# Editing an antibody Fv against a mycobacterial DUF732 protein

The binder covered a largely helical face of a DUF732 domain-containing protein from an unclassified Mycobacterium, together with the adjoining loops. Every structure and binding outcome described here was computed rather than measured.

Target sequence: MYIATLDGIGVPYSNRAAAIQFGRIICRALSGGTSVDTLVDMTTSDGVYSRNQANVVIGAADGALCPDVNLPPN

Starting antibody Fv: VH: EVQLVESGGGLVQPGGSLRLSCAASGFSLSNNAMVWVRQAPGKGLEWVAFIEAFRNKSYYADTMKGRFTISRDNSKNTLYLQMNSLRAEDTAVYYCTRPQLSDDEAEVWGQGTLVTVSS VL: DIQMTQSPSSLSASVGDRVTITCSASSSINEIYWYQQKPGKSPKPWIYRTSKLQSGVPSRFSGSGSGTDFTLTISSLQPEDFATYYCQHSTLFVYTFGQGTKVEIK

A model of the two together, with the target as the first chain:
């Protein structure tokens, strides 16, 4: 599911295992209490991904890799 | 059988340069985030740098920015820390680590390599 | 950035004592990590995600807390527990360590 989502919208990554590891880094940050807005800021600060790409990666990681993390309500 | 072995530490004069190595075994560096952490003699732990494999990007503590470069050679399964413009306060044992990102894989630390910056 | 402050900086205790080490965060966080370090050795991962013991860590160790205040507790101190303990929090890429708490034999 996570990898398929990234492929479906064309998010670039070096290899499949690395993409999963990055998703797990996101999970650790969410589990530790880092907000989605902060994660978007941190993942886009180097200019590699757009904010839209960052939101998709974070959302996909949360949905597929972070079963125990509660995101703030809309 | 996961291991990290640091090397390349030694005595260097202020303003000098040194490259540390971290040889990984039992897992692939190409797939994993890696971290450098240091510890000055008698002091606590201090984060130095983080490299992630997904976008192949690197991040540094403010005090190392511009002087230190984290990199890796996937063909040798080896992580590097290039340290330039060294100062006395850079004297420390330097550790490489692989973070724990799931319950199934424990965090791994090397034994460390000592860098001494002294006239 | 989150700052982590440990208390006390050092303590002396006897074998059999109950020992509590605290780690305070500068702003609210959900979880931390603990490490044990003996002189001349690398840090060992000890407790992850606040309360989960790493493999091989004796059950006399426990971790708890939330928000800004976290603890590591040793229910009955043993000779092999004399070490320095560090707490750690990470955001996405940035690690922050507490300054350490040295546990010494009385």
């Amino acid at each position: 599911m996570y990898i398929a989502t990234l492929d479906g919208i064309g998010v670039p990554y070096s290899n499949r295992a690395a993409a999963i590891q990055f998703g797990r880094i996101i999970c650790r940050a969410l589990s530790g209490g880092t907000s989605v807005d902060t994660l978007v800021d941190m993942t886009t600060s180097d200019g590699v991904y757009s904010r839209n790409q960052a939101n998709v990666v974070i959302g996909a990681a949360d949905g597929a890799l972070c079963p125990d993390v509660n995101l703030p309500p809309n | 059988e996961v291991q990290l072995v640091e090397s390349g530490g030694g005595l260097v004069q202020p303003g000098g340069s040194l490259r540390l190595s971290c040889a990984a075994s039992g897992f692939s560096l190409s797939n994993n985030a890696m971290v450098w952490v240091r510890q000055a003699p008698g002091k606590g732990l201090e984060w130095v740098a983080f490299i992630e494999a997904f976008r192949n990007k690197s991040y540094y503590a403010d005090t190392m920015k511009g002087r230190f470069t984290i990199s890796r050679d996937n063909s040798k399964n080896t992580l590097y820390l290039q340290m330039n413009s060294l100062r006395a306060e850079d004297t420390a044992v330097y550790y490489c680590t692989r973070p724990q990102l799931s319950d199934d894989e424990a965090e791994v630390w090397g034994q460390g390599t000592l860098v001494t910056v002294s006239s | 950035d989150i700052q982590m402050t440990q208390s006390p900086s050092s303590l002396s205790a006897s074998v059999g004592d109950r020992v509590t080490i605290t780690c305070s965060a500068s702003s609210s966080i959900n979880e931390i990590y603990w490490y044990q370090q003996k002189p001349g050795k690398s840090p060992k991962p000890w407790i992850y995600r606040t309360s989960k013991l790493q493999s091989g860590v004796p059950s006399r160790f426990s971790g708890s807390g939330s928000g800004t205040d976290f603890t590591l507790t040793i229910s009955s101190l043993q000779p092999e527990d004399f070490a320095t303990y560090y707490c750690q929090h990470s955001t996405l890429f940035v690690y922050t360590f507490g300054q350490g708490t040295k546990v010494e034999i009385k």

Binder residues carry the prefix H: (heavy chain) or L: (light chain), whereas target residues carry none. Numbering is sequential along each chain. Each mutant was built on, and compared with, the best design so far, initially the starting Fv.

## 1. H:Leu101

The edit put proline in place of H:Leu101, a CDR-H3 residue that lay against Arg24, Ile25 and Arg28. It produced weaker predicted binding. Proline only grazed Gln21 and Arg24, and L:Tyr95 lost Arg28. The compact ring probably lacked leucine's reach across the helix.

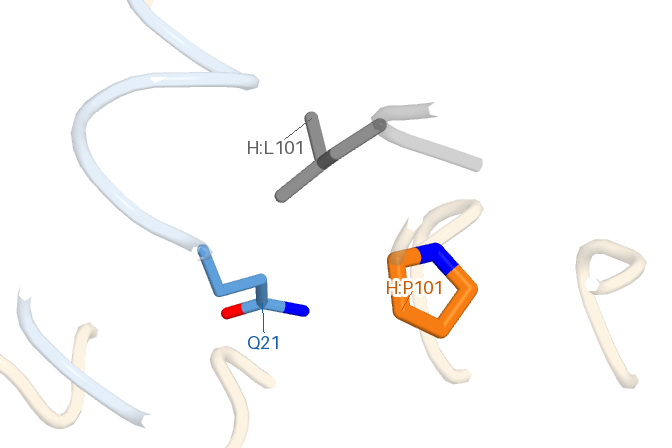
Proline in place of H:Leu101 near Gln21, with the old binder overlaid on the new pose (old side chain gray, new orange, target residues blue). Throughout, dashed lines are the polar contacts of just the one model drawn; the description keeps to bonds found in a majority of the models.

## 2. H:Leu101, L:Leu92 and L:Tyr95

This mutant had alanine in place of H:Leu101, tyrosine in place of L:Leu92 and serine in place of L:Tyr95. In CDR-L3, L:Leu92 had nestled among Ile25, Ile26, Ala29, Leu39 and Met42, while L:Tyr95 hydrogen-bonded to Arg28. These edits were expected to make binding much weaker. L:Tyr92 met Ile25 and hydrogen-bonded to Arg28, but alanine and serine made little contact. Lost hydrophobic packing was a plausible cause, although no edit was isolated.

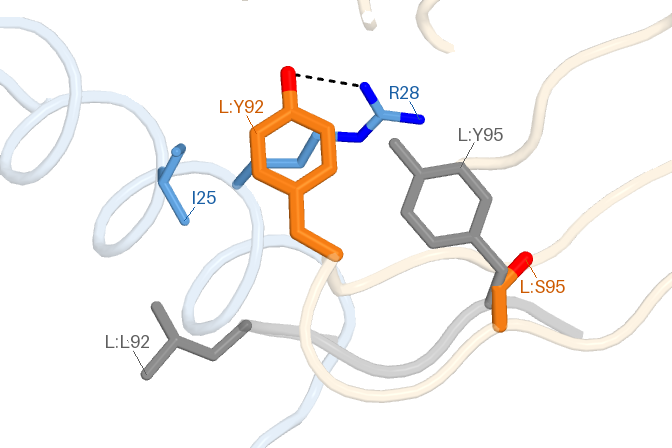
L:Tyr92 and L:Ser95 with Ile25 and Arg28, the old binder overlaid on the new pose.

## 3. L:Thr91

Serine was put in place of L:Thr91, which lightly touched Thr34 and Met42. All told, the mutant was predicted to bind less strongly. Serine kept the same faint contacts, which left the decline unexplained.

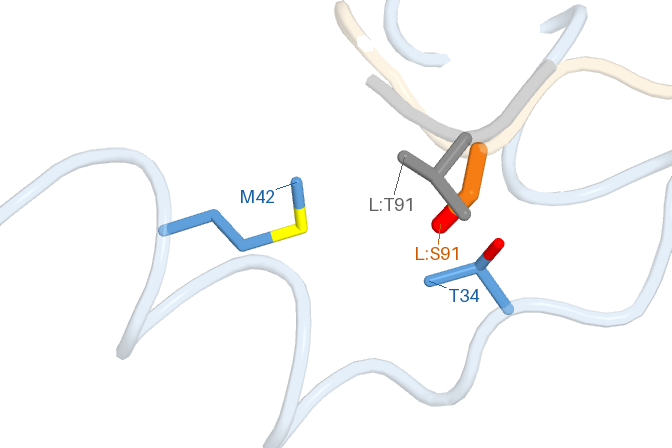
Serine in place of L:Thr91, beside Thr34 and Met42.

## 4. H:Glu52, H:Tyr59 and H:Leu101

The edits were aspartate in place of H:Glu52, tryptophan in place of H:Tyr59 and glutamate in place of H:Leu101. The first two original residues, in CDR-H2, had rested on Phe22 and brushed Asp46, respectively. Taken together, the edits appeared to disfavor binding in the model. Aspartate and tryptophan scarcely reached the target. Glutamate settled against Gln21 without pairing with either nearby arginine, perhaps a poor exchange for leucine's packing.

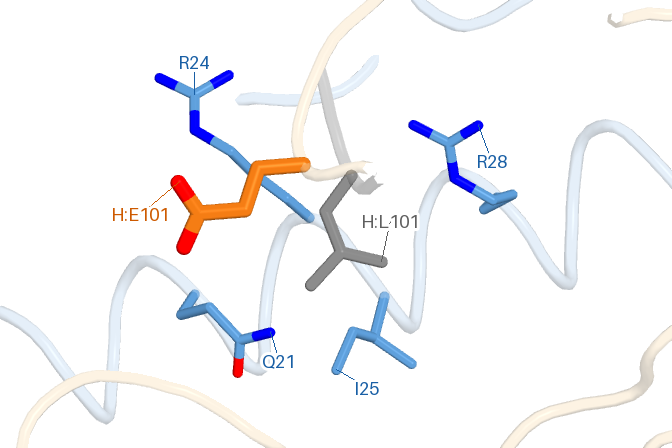
Glutamate in place of H:Leu101, with Gln21, Arg24, Ile25 and Arg28.

## 5. L:Ser90

Aspartate was put in place of L:Ser90, a CDR-L3 residue hydrogen-bonded to Arg28. The edit produced tighter predicted binding and was carried forward. Aspartate formed a salt bridge with Arg28, which lost L:Tyr95 but gained L:Tyr33 and the H:Gln100 backbone as partners. Complementing the arginine's positive charge probably helped.

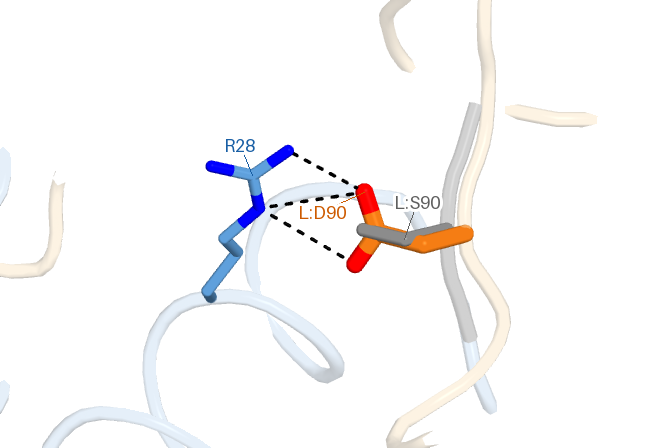
Aspartate in place of L:Ser90, beside Arg28.

## 6. H:Ala53

This mutant carried valine in place of H:Ala53, which barely reached Ala18. Adding valine was expected to weaken binding. It gained no packing, while H:Phe50 lost Ile25 and H:Arg55 lost Phe22. The branched side chain may have disturbed CDR-H2.

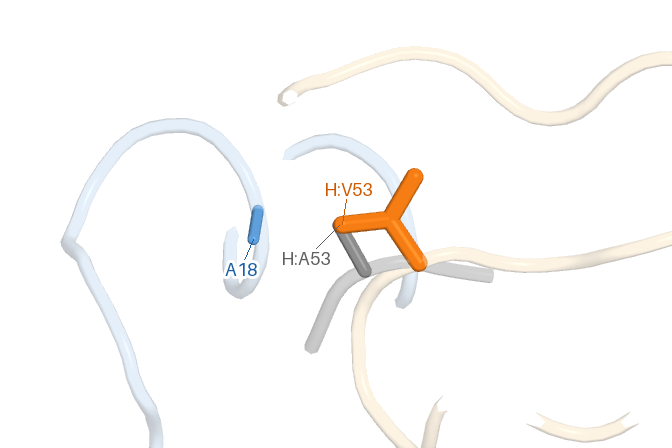
Valine in place of H:Ala53, near Ala18.

## 7. L:Asp90

Glycine was put in place of L:Asp90, the salt-bridge partner of Arg28. Overall, the mutant was predicted to bind far more weakly. Glycine hardly touched Arg28, and L:Asn30 lost its hold on Gly32 and Gly33. Losing the polar side chain, and perhaps loosening the loop, could account for this.

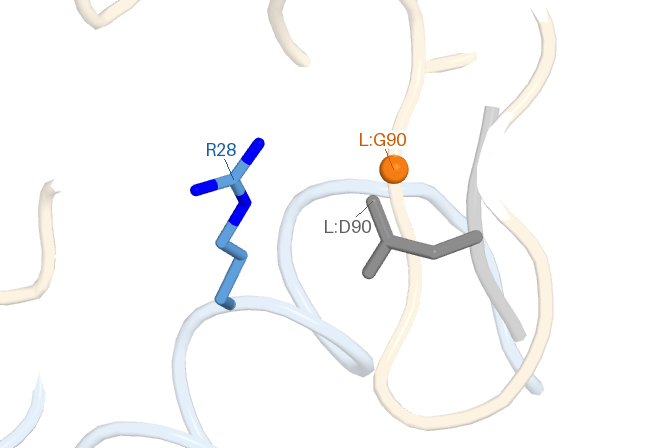
Glycine in place of L:Asp90, near Arg28.

## 8. H:Glu52

The sole edit was aspartate in place of H:Glu52, which lay against Phe22. On its own, it appeared roughly binding-neutral in the model and was not retained. Aspartate still met Phe22, suggesting that glutamate's extra length mattered little.

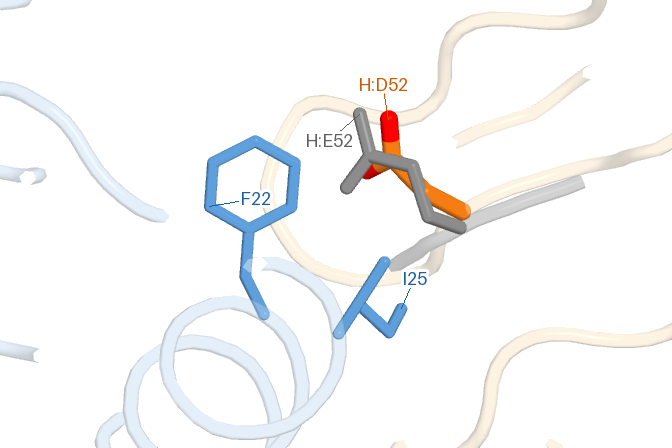
Aspartate in place of H:Glu52, with Phe22 and Ile25.

## 9. H:Tyr59, L:Leu92 and L:Phe93

This mutant combined phenylalanine in place of H:Tyr59, glutamate in place of L:Leu92 and isoleucine in place of L:Phe93. H:Tyr59 had brushed Asp46, L:Leu92 had occupied its hydrophobic patch, and L:Phe93 had covered Phe22 and Ile25. The combination produced much weaker predicted binding. H:Phe59 and L:Ile93 both met Met42, while glutamate lay toward Thr34 and Thr38. A charge probably suited the nonpolar patch poorly, though the other edits may have contributed.

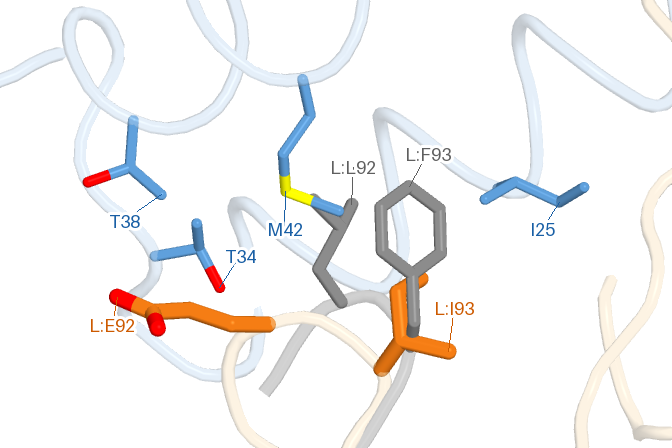
L:Glu92 and L:Ile93 with Ile25, Thr34, Thr38 and Met42, the old binder overlaid on the new pose.

## 10. L:Asn30, L:Tyr33 and L:Phe93

The edits were serine in place of L:Asn30, glutamine in place of L:Tyr33 and alanine in place of L:Phe93. The original residues had contacted Gly32 and Gly33, Arg28, and Phe22 and Ile25, respectively. These changes were expected to make binding far weaker. No reliable pose emerged, possibly because aromatic packing on the helix had been removed.

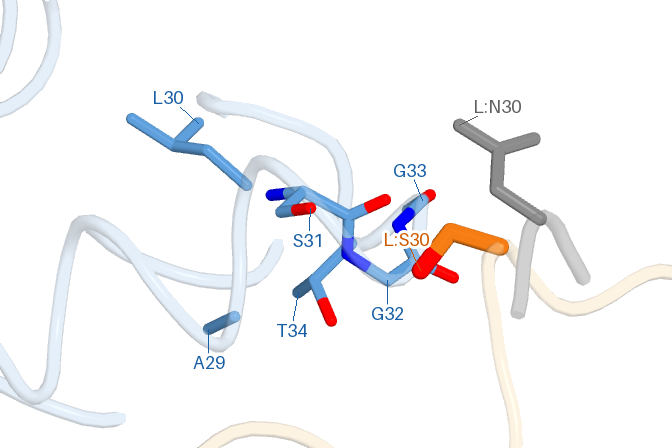
Serine in place of L:Asn30 near Ala29 to Thr34, with the mutant overlaid on the earlier pose.

## 11. H:Phe54, H:Leu101 and L:Arg49

Tyrosine was put in place of H:Phe54, valine in place of H:Leu101 and tyrosine in place of L:Arg49. H:Phe54 had sat among Leu6, Tyr13, Ala18, Ala19 and Phe22, H:Leu101 had spanned the helix, and L:Arg49 had hydrogen-bonded to Ser31. All told, the mutant was predicted to bind much less strongly. Its placement was too uncertain to interpret, although a hydroxyl might fit poorly in phenylalanine's largely nonpolar niche.

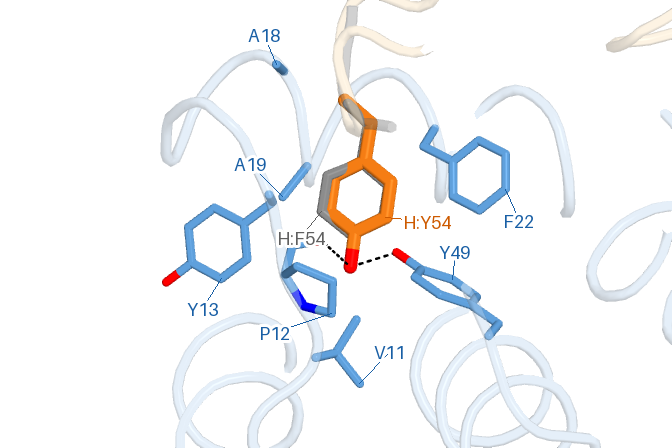
Tyrosine in place of H:Phe54, with Tyr13, Ala18, Ala19, Phe22 and neighboring residues.

## 12. H:Asn31, L:Tyr33 and L:Leu92

This mutant had leucine in place of H:Asn31, glutamate in place of L:Tyr33 and serine in place of L:Leu92. H:Asn31 had hydrogen-bonded to Asn15 and touched Ala17, while the other two lay on Arg28 and the hydrophobic patch. Together, the edits appeared strongly to disfavor binding in the model. The complex could not be modelled with confidence, but shedding large packing side chains was a plausible cause.

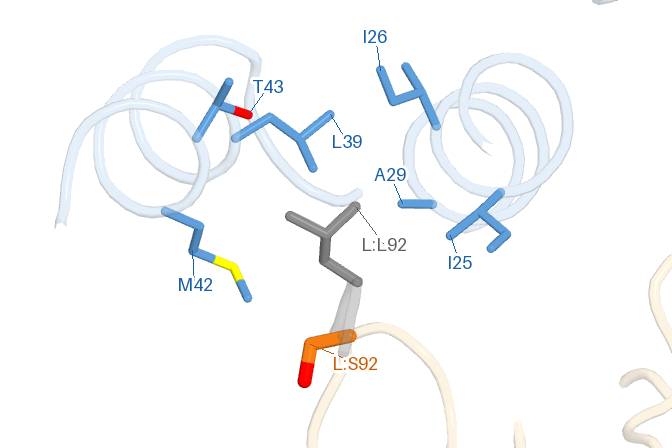
Serine in place of L:Leu92, with Ile25, Ile26, Ala29, Leu39, Met42 and Thr43.

## 13. L:Thr91

Alanine was put in place of L:Thr91, which by now rested on Thr34 and Met42. The edit produced weaker predicted binding. Alanine only skimmed those residues. Since serine had also fallen short, threonine's branched shape may have mattered more than its hydroxyl alone.

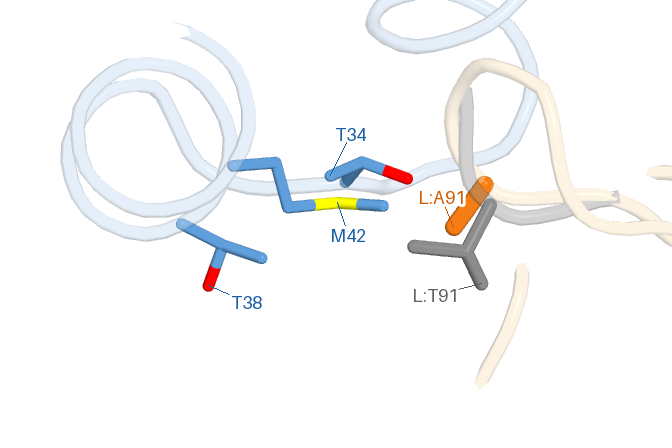
Alanine in place of L:Thr91, with Thr34, Thr38 and Met42.

## 14. H:Glu52, H:Lys57 and L:Arg49

The edits were valine in place of H:Glu52, tyrosine in place of H:Lys57 and lysine in place of L:Arg49. The original residues had contacted Phe22, Asp46 and Val48, and Ser31, respectively. Adding these edits was expected to tighten binding, and all three were carried forward. The pose shifted, with valine and tyrosine both against Met42 and tyrosine also against Ser45, while lysine preserved the Ser31 hydrogen bond. Covering methionine with uncharged side chains may have helped, but no single edit could be credited.

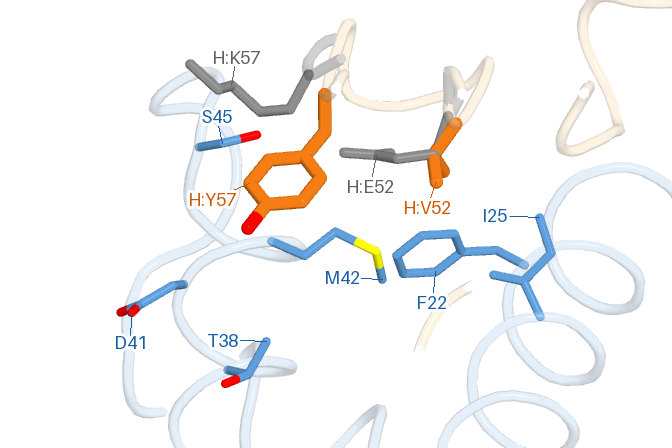
H:Val52 and H:Tyr57 with Phe22, Met42, Ser45 and neighboring residues, the old binder overlaid on the new pose.

## 15. L:Asp90

Glycine was tested in place of L:Asp90 in the new background, where aspartate still paired with Arg28. Overall, this mutant was predicted to bind far more weakly. It gave no dependable pose, consistent with Arg28 needing a polar partner here.

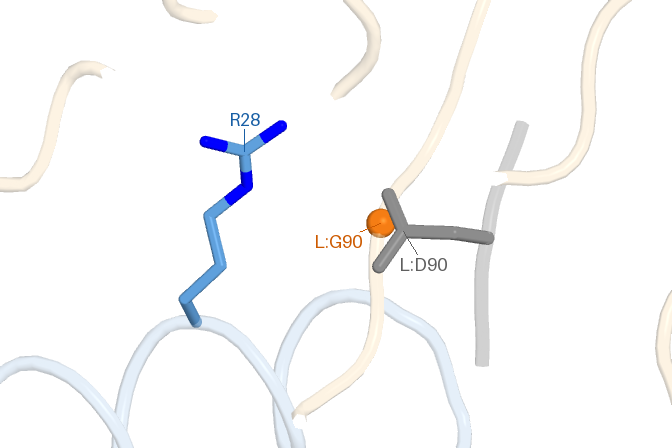
Glycine in place of L:Asp90, shown with Arg28.

## 16. L:Asp90

Serine was put in place of L:Asp90, restoring the original neighbor of Arg28. Taken alone, the edit appeared about neutral for predicted binding, and aspartate was retained. A hydrogen bond replaced the salt bridge. In this background, a polar contact evidently sufficed without the charge.

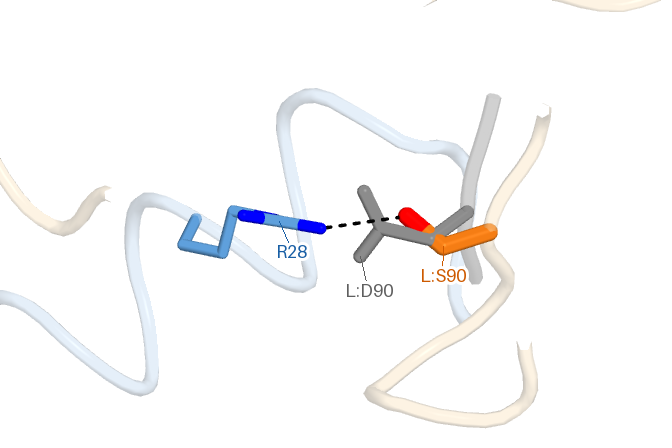
Serine in place of L:Asp90, beside Arg28.

## 17. H:Glu105, L:Thr91 and L:Leu92

This mutant carried serine in place of H:Glu105, serine in place of L:Thr91 and isoleucine in place of L:Leu92. H:Glu105 had hydrogen-bonded to Gln21, L:Thr91 had engaged Gly32 and Thr34, and L:Leu92 had lain against Ala29, Thr34 and Met42. The edits produced much weaker predicted binding. No trustworthy pose resulted. Serine at L:91 had been unfavorable alone, but its share here was unknown.

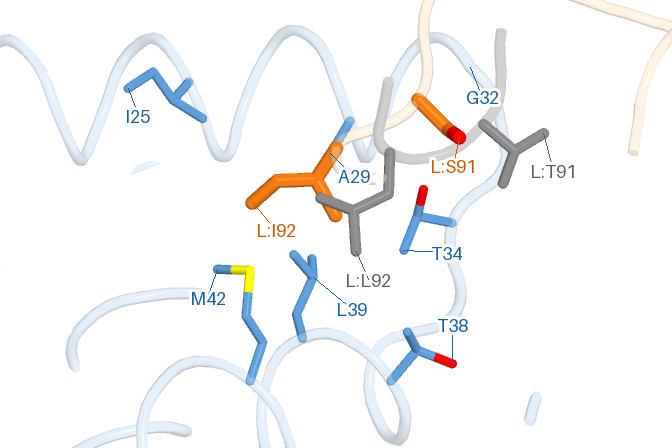
L:Ser91 and L:Ile92, with Ala29, Gly32, Thr34, Met42 and neighboring residues.

## What the target wants from a binder

The best design overall was mutant 14, which differed from the start by H:Val52, H:Tyr57, L:Lys49 and L:Asp90. It had a confidently modelled interface and far better predicted binding than the starting Fv.

Final sequence: VH: EVQLVESGGGLVQPGGSLRLSCAASGFSLSNNAMVWVRQAPGKGLEWVAFIVAFRNYSYYADTMKGRFTISRDNSKNTLYLQMNSLRAEDTAVYYCTRPQLSDDEAEVWGQGTLVTVSS VL: DIQMTQSPSSLSASVGDRVTITCSASSSINEIYWYQQKPGKSPKPWIYKTSKLQSGVPSRFSGSGSGTDFTLTISSLQPEDFATYYCQHDTLFVYTFGQGTKVEIK

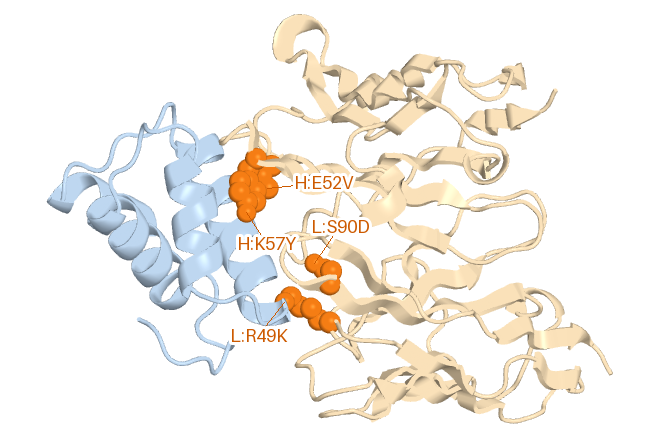
The final complex, with the target pale blue, the binder pale orange and the changed side chains as orange spheres.

The predictions favored a polar partner for Arg28 at L:90, either aspartate or, in the final background, serine. They also favored hydrophobic cover of the helices: H:Leu101 across Arg24, Ile25 and Arg28, L:Phe93 on Ile25 and Arg28, L:Leu92 on Ala29 and Met42, H:Phe54 on Ala18 and Phe22, and H:Val52 with H:Tyr57 on Met42. Of these, only H:Leu101 was replaced alone, so the others rested on combined edits and modelled contacts. Polar contacts completed the interface, with H:Arg55 pairing with Asp46, H:Asn32 and H:Glu105 bonding to Gln21, and L:Glu31 and L:Lys49 bonding to Ser31.

The predictions argued against glycine at L:90, proline at H:101, valine at H:53 and side chains smaller than threonine at L:91. More tentatively, they disfavored exchanging the packing leucines or light-chain aromatics for small or charged residues.